The target was a DUF4249 family protein from Ignavibacteria.

Target sequence: MKKFLEILLITTMLLFFSLSCREEVIEPNIFVENVNDPVQLNERNSYTFLLNANSFSMDLTVFPFINSSRSRISVTLIDYQAGYAKLTIQDYDNRERYTYFAAEDISLYTDIIDGYIPESVIIRTEDFSGKIKIELRKSL

Starting minibinder sequence: GLKLPTIYFEGSDESGKDLRKKLRDLLREAEEKSTEENPEEIAKEVVEEAKKLVDEHNKKNPNHRKVLKVSPPGYGDTEIEVGPEVEKQ

The two are predicted to dock like this:
């Protein structure tokens, strides 16, 4: 009986681990394999953008579901080679309230956004080569 | 979790200012409704209304047209590579 429960628990944890990329304690850096094909996860109070770029230029506007005036932004960039990525966050009135430039390897950058709800996320790249993850999450 | 598609488009220029506000209002309303029954129907309605808003924008701004893009909820079925030191699952 204990061995059956241990096997079931391990199997359940493996399934949960493969489905969950939001573990607070240790979050793996998630990067996509497809080149120049961004991936997004837009959940309640959590937006994630992933890109594996090779000389890629884009300008993307998306609308997160953050319901708080306090949020945390995180940026990770590995294998940087060229170009840049720019993140802009707008409030409801389309005012640019936050800007971040990424043009070098970044193990983990974090910052707090306070005093406005992030209503639009704009991600722009110019001849960008590297693997980037951008996260925006409601903060406590 | 949230069962709404991710709605986005290319471009961030000023001609899209009104479209961005209308899409944000649409998506916020859909988010509130998605805590109720029929999340798949709400998702279809959101996409249909977003298409109308983009079509209206493109008629008024023929030199700054937007292409509506829609991604399903979540990451889809794409295999995700985790960091340079992480083992594949």
């Amino acid at each position: 009986m204990k061995k059956f429960l241990e096997i079931l628990l391990i199997t359940t944890m493996l399934l949960f681990f493969s489905l969950s990329c939001r573990e607070e304690v240790i979050e793996p850096n998630i990067f996509v394999e497809n080149v120049n094909d961004p991936v997004q996860l837009n959940e309640r109070n959590s937006y994630t953008f992933l890109l594996n770029a090779n000389s890629f230029s884009m300008d993307l506007t998306v609308f997160p579901f953050i319901n708080s005036s306090r949020s945390r932004i995180s940026v990770t960039l590995i294998d940087y080679q060229a170009g840049y990525a720019k993140l802009t966050i707008q409030d409801y009135d389309n005012r640019e309230r936050y800007t971040y430039f990424a043009a070098e390897d970044i193990s983990l950058y974090t910052d707090i956004i306070d005093g406005y709800i992030p209503e639009s996320v704009i991600i722009r790249t110019e001849d960008f080569s590297g693997k980037i993850k951008i996260e925006l999450r409601k903060s406590l | 979790g949230l069962k709404l598609p991710t709605i986005y488009f290319e471009g961030s220029d000023e001609s899209g200012k009104d479209l961005r506000k209308k899409l944000r209002d649409l998506l916020r309303e859909a988010e509130e409704k998605s805590t109720e029954e029929n999340p798949e129907e709400i998702a279809k309605e959101v996409v249909e209304e977003a298409k109308k808003l983009v079509d209206e924008h493109n008629k008024k701004n023929p030199n700054h047209r937007k292409v509506l893009k829609v991604s399903p909820p979540g990451y889809g079925d794409t295999e995700i590579e985790v960091g340079p030191e992480v083992e594949k699952q």

All structures and binding effects described here came from computational prediction, not from laboratory measurement.

The binder bearing K17R+K88S+Q89K was predicted to engage the target about as tightly as the baseline, the best design so far, which here was the starting sequence. In the binder's first helix, R17 kept the lysine's contacts with target N94 and added a hydrogen bond to the backbone of target D93, with no evident benefit. Positions 88 and 89 made no lasting contact before or after, and the mutations were not kept.

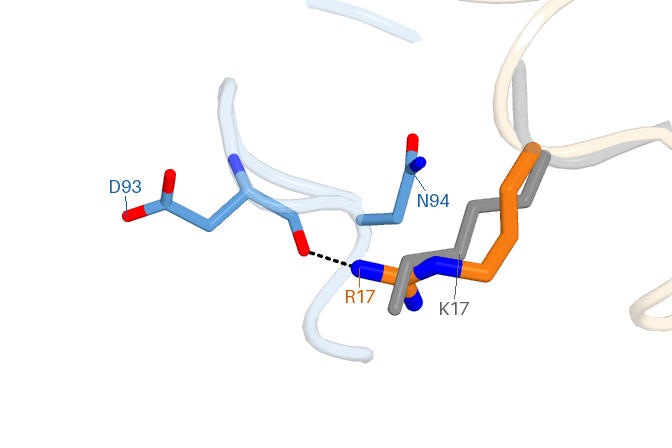
K17R beside target D93 and N94, with the old side chain in gray, the new one in orange and target residues in blue. Each close-up shows one of several predicted models, with close polar atoms joined by dashes; the description keeps to bonds found in a majority of the models.

In a word, the predicted effect of L2F+D25N+E81N was neutral. F2, in the binder's opening loop, lay against target E43, R44 and F65 just as leucine had, suggesting room for either large hydrophobe. N25 still hydrogen-bonded to target Y92, while N81 lost the glutamate's backbone pairing with target F31 and its salt bridge to target K131. Those links appeared dispensable, but the baseline stayed unchanged.

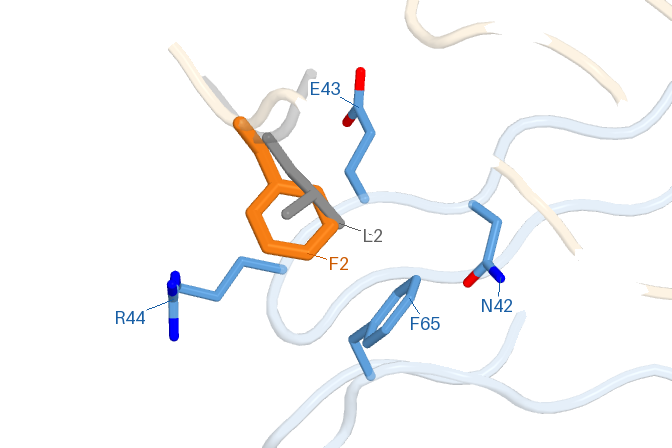
L2F with target N42, E43, R44 and F65.

Predicted binding by the L23Y+D25E+E31Y variant trailed far behind the baseline's, and no reliable binding mode emerged. All three positions lay in the first helix, where L23 had rested against target F63, D25 had bonded to target Y92, and E31 had formed a salt bridge with target R44. Bulky tyrosines or the lost charge could have been responsible, but the effects could not be separated.

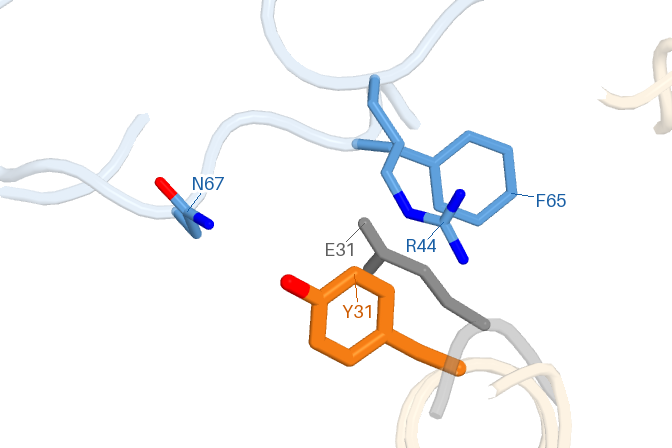
E31Y near target R44, F65 and N67, with the variant overlaid on the earlier design's pose.

Given R28A, the variant was expected to fall far short of the baseline in binding. From the first helix, R28 had hydrogen-bonded to the backbone of target I66 and formed a salt bridge with target E119, and alanine could do neither. The binder shifted, and its K21 lost contact with target D93. The long, positive side chain probably held the helix in register.

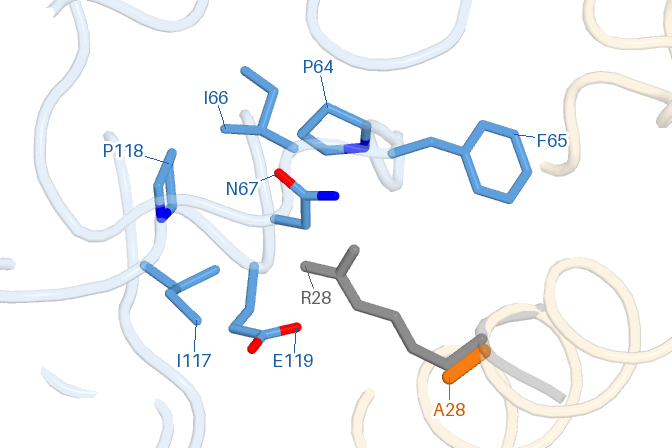
R28A with target F65, I66 and E119 among the surrounding residues.

Engineered into the baseline, E31M greatly loosened predicted binding and left the binder's placement uncertain. E31 had lain against target F65 while engaging target R44 through a salt bridge and a backbone hydrogen bond. Methionine offered similar length without the charge, so this result and the earlier failure involving E31Y both pointed to a need for an acid here.

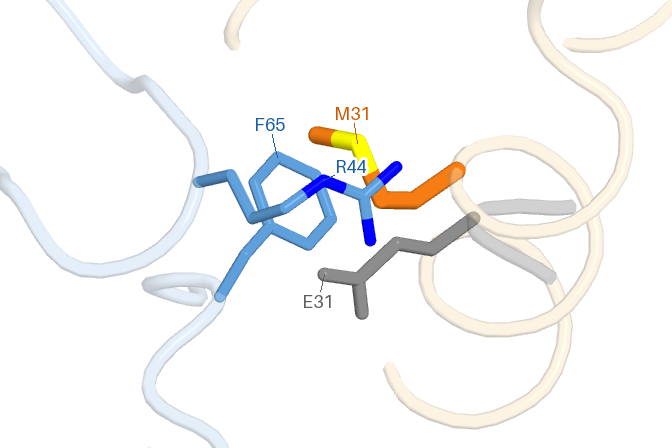
E31M beside target R44 and F65.

With Y8F+L27F+Y75F, the modelled complex seemed far more loosely bound, and its arrangement could not be trusted. Binder Y8, on the first strand, had covered target L60 and V62; helical L27 had met target F63 and F65; and loop residue Y75 had rested on target V39, L41 and L50. The mutations removed two hydroxyls and enlarged a helix side chain, but none could be blamed individually.

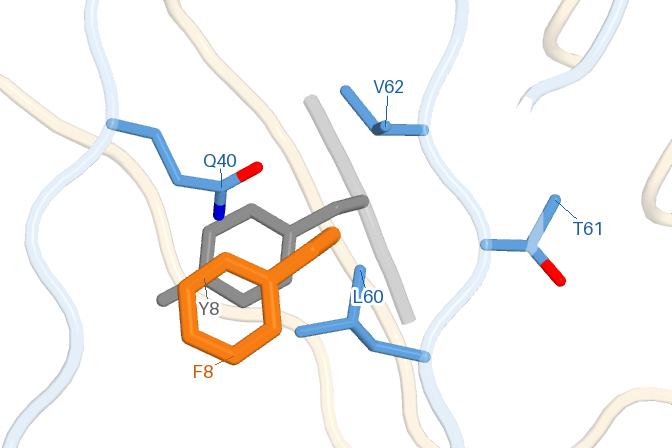
Y8F with target Q40, L60, T61 and V62.

The binder bearing I7Q+Y8W+E81D was predicted to engage the target far less tightly than the baseline, again without a dependable pose. I7 had only grazed target V62 and F63, and E81 had already been replaced without evident cost. That cast suspicion on the first strand, where a polar glutamine or an oversized tryptophan may have disturbed the fit, though neither was tried alone.

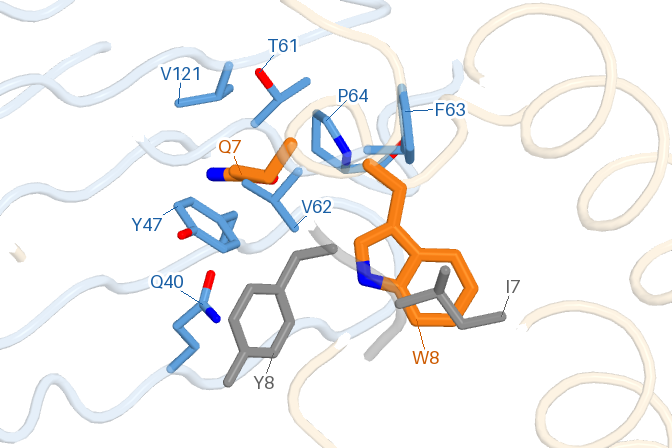
I7Q and Y8W near target Q40, T61, V62 and F63, with the variant overlaid on the earlier design's pose.

The one-word prediction for L23M+Y75F+D77V was better. M23 preserved the contact with target F63, while F75 kept target V39, L41 and L50 and also reached Q40. In the same binder loop, V77 settled against target D37, where the aspartate had made no lasting contact. Removing an acid near an acid and making the loop more hydrophobic were plausible benefits, although no single mutation could take the credit. Y75F was evidently tolerable in this company, and all three were carried into a new baseline.

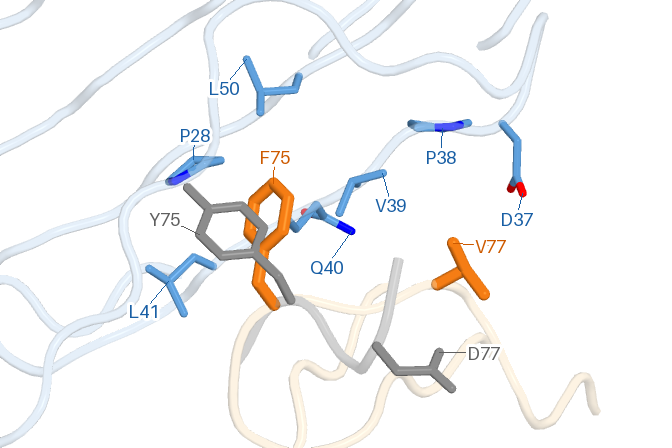
Y75F and D77V with target D37, V39, Q40, L41 and L50.

Modelled binding by the L2T variant trailed that of the new baseline. Threonine gave up the leucine's contacts with target E43, R44 and F65, and farther away binder F75 lost target L50 and binder V77 lost target D37. Since phenylalanine had been tolerated here, threonine was probably too short and polar to secure this end of the binder.

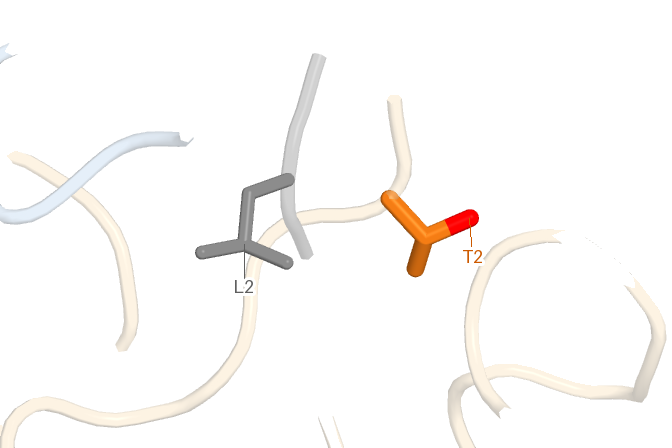
L2T, with the old binder overlaid on the new pose and no target residue near enough to draw.

Given R20S+L27Q+V77S, the variant was expected to bind less well than the baseline. In the first helix, S20 still touched target F63 but lost the arginine's contact with T61 and its hydrogen bonds to Q90 and N94 of the target. Q27 traded nonpolar contact with target F63 and F65 for a hydrogen bond to the F63 backbone, and S77 left target D37 to bond with the P38 backbone. Binder L2 also came away. The new polar links apparently did not repay the combined losses.

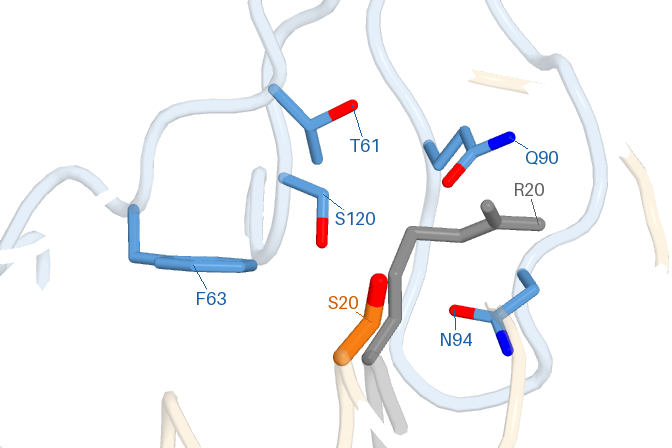
R20S with target T61, F63, Q90, N94 and S120.

Introduced into the baseline, L2V+L4F+G74S loosened predicted binding. F4 sat more fully against target F65 than leucine had, but V2 merely brushed target R44. S74 lost the glycine's faint contact with target Q40 and L41, and neighbouring binder residues F75 and V77 also lost contacts. The result fitted a need for reach at position 2, although the serine could equally have unsettled its own loop.

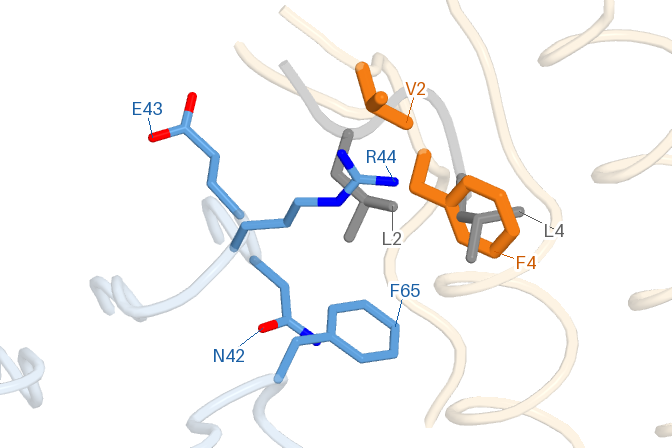
L2V and L4F with target N42, E43, R44 and F65.

With L27W, the predicted complex seemed much more loosely bound. Leucine had spanned target F63 and F65, whereas tryptophan met only F65. Along the same helix, R28 lost its hydrogen bond to target I66 and E31 lost its backbone bond to target R44. The large ring probably kept the helix from seating properly. Together with the setbacks involving phenylalanine and glutamine, this suggested a site suited to a medium aliphatic side chain.

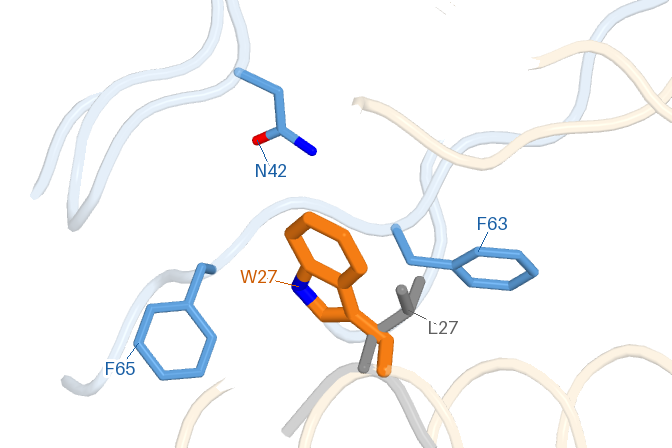
L27W beside target N42, F63 and F65.

The binder bearing G11Q was predicted to engage the target less tightly than the baseline. Just past the binder's first strand, glutamine kept the backbone pairing with target D59 but lost the glycine's hydrogen bond to target T61. Binder S12 picked up a bond to T61, while binder E31 lost its backbone bond to target R44. Glycine's small size and flexibility may have let this loop follow the target strand more closely.

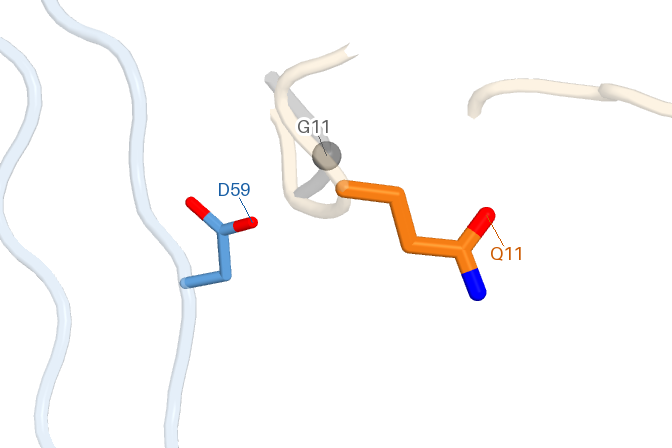
G11Q next to target D59.

Summed up briefly, the prediction for S34K was much worse. The small serine in the first helix had sat at the edge of target R44, and lysine brought a second positive charge close to that arginine. Binder E31 lost both its backbone hydrogen bond and its close fit with R44, and binder V77 left target D37. Charge repulsion was the likely cause, showing how a marginal position could disrupt an important neighbour.

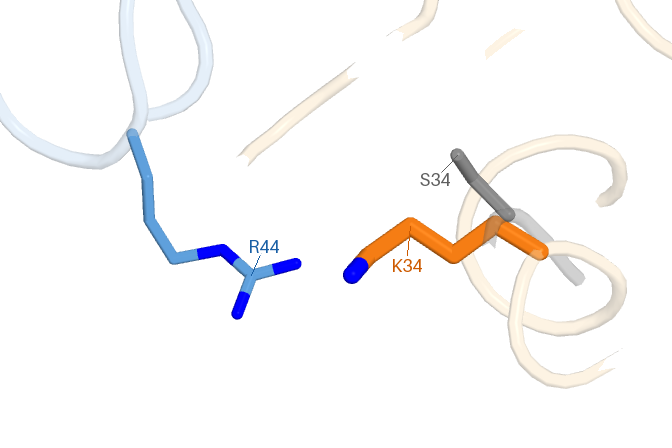
S34K next to target R44.

Predicted binding by the N61Y variant surpassed that of the baseline. Neither asparagine nor tyrosine at this binder loop position made lasting contact with the target, so the contacts did not explain the gain. An effect on the binder's own fold was possible but unproven. N61Y was carried forward into the baseline.

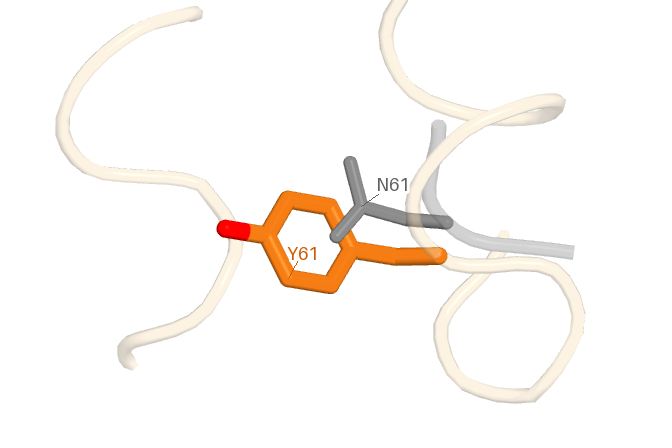
N61Y, with no target residue near enough to draw.

Given K17Y+D25S+R28F, the variant was expected to fall well short of the updated baseline in binding. Y17 kept target N94 and added a hydrogen bond to target D93, but S25 let go of target Y92. F28 leaned on target F65 in place of the arginine's links to target I66 and E119, and binder E31 loosened its hold on target R44. As with R28A, losing the arginine was a likely cause, and aromatic contact appeared to be no substitute.

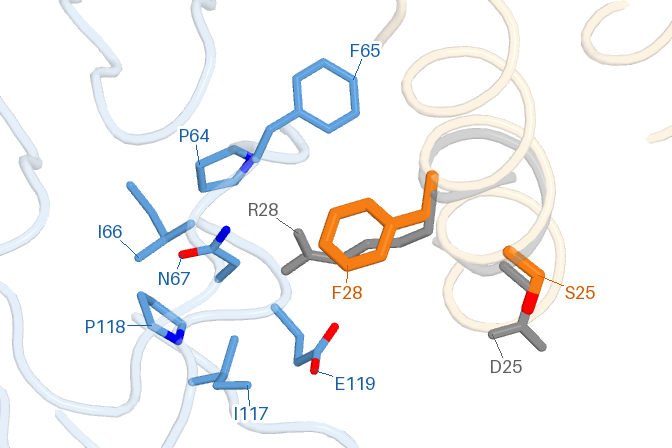
R28F and D25S, with target F65, I66 and E119 among the residues shown.

Built into the baseline, Y8M weakened predicted binding. Methionine still lay against target L60 and V62, but contacts elsewhere rearranged: binder T6 moved from target Q40 to N42, F75 lost target T48, and E31 lost its backbone bond to target R44. A flexible chain may have positioned the strand less well than tyrosine did. Variants containing phenylalanine or tryptophan here had also fared poorly, though alongside other mutations.

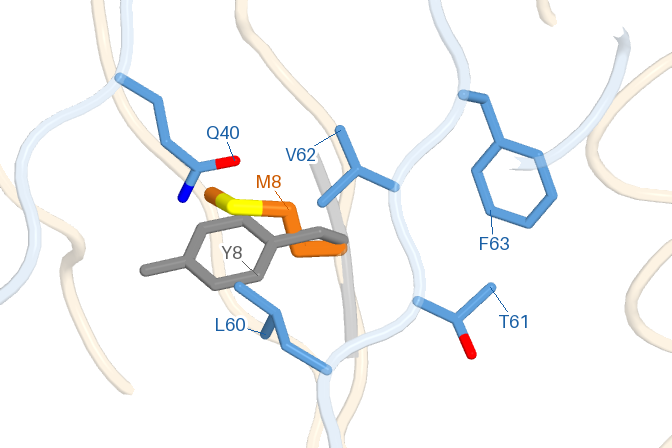
Y8M with target Q40, L60, T61, V62 and F63.

With K69I, the modelled complex seemed far more loosely bound. From the binder's second strand, lysine had rested against target L60, which isoleucine scarcely reached. Binder E31 again lost its backbone bond to target R44, and new contacts from binder L4, T6 and Y8 did not compensate. Lysine's long aliphatic stem may have mattered, though the contact changes only partly explained so large a drop.

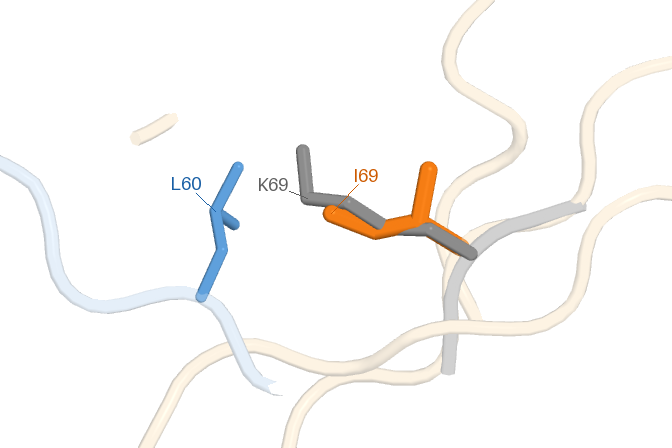
K69I near target L60, with the old binder overlaid on the new pose.

The binder bearing K17N+R28F+F75T was predicted to engage the target far less tightly than the baseline. N17 retained the contacts with target N94, but F28 found no lasting partner. T75 only skimmed target V39, Q40 and L41, where phenylalanine had covered these along with T48 and L50. Both the missing arginine and the missing ring probably hurt, in unknown proportions.

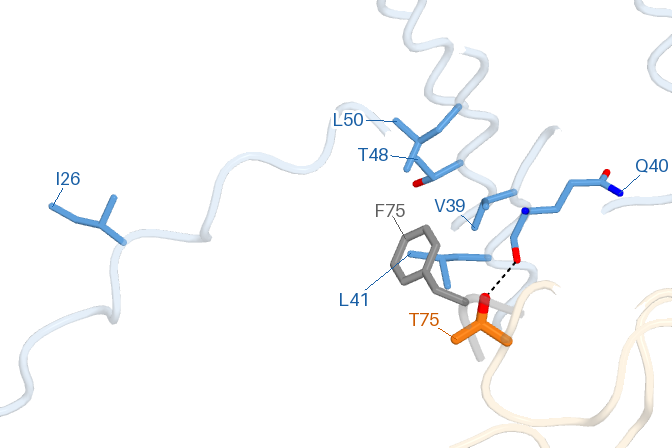
F75T with target V39, Q40, L41, T48 and L50.

The best design overall combined L23M+N61Y+Y75F+D77V. It was predicted to bind far better than the starting design, with a confidently modelled interface.

Final sequence: GLKLPTIYFEGSDESGKDLRKKMRDLLREAEEKSTEENPEEIAKEVVEEAKKLVDEHNKKYPNHRKVLKVSPPGFGVTEIEVGPEVEKQ

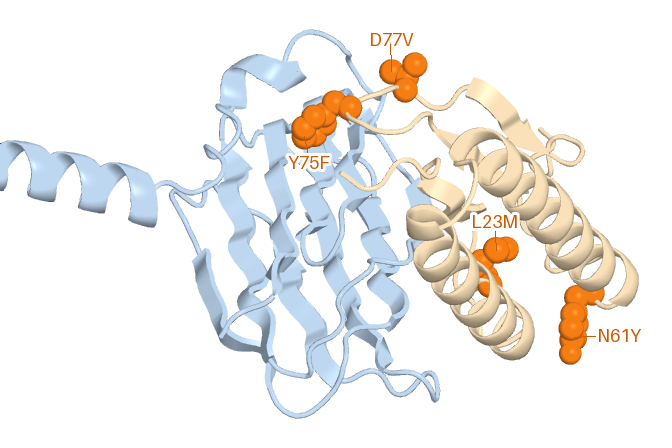
The final complex, with the target in pale blue, the binder in pale orange and side chains differing from the start as orange spheres.

The predictions favored a binder that paired its backbone with target D59 and T61 through G11 and F9, with glycine preferred at 11. Target L60 and V62 were best served by binder Y8, with the long K69 also reaching L60. Around target F63 and F65, the preferred binder side chains were methionine or leucine at 23, leucine at 27 and a large hydrophobe at 2. An aromatic ring at binder position 75 suited the target's V39, L41 and L50 patch, with V77 alongside at target D37.

Among charged positions, the predictions most clearly favored binder R28 facing target I66 and E119, and binder E31 facing target R44. Binder R20, K21, R24 and D25 supplied further polar contacts around target Q90 to N94, though none was tested alone, and Y61 helped for unexplained reasons. The changes to avoid were removing the charge at binder position 28 or 31, placing a positive charge beside target R44, crowding position 27, and shortening the side chain at 2, 69 or, probably, 75.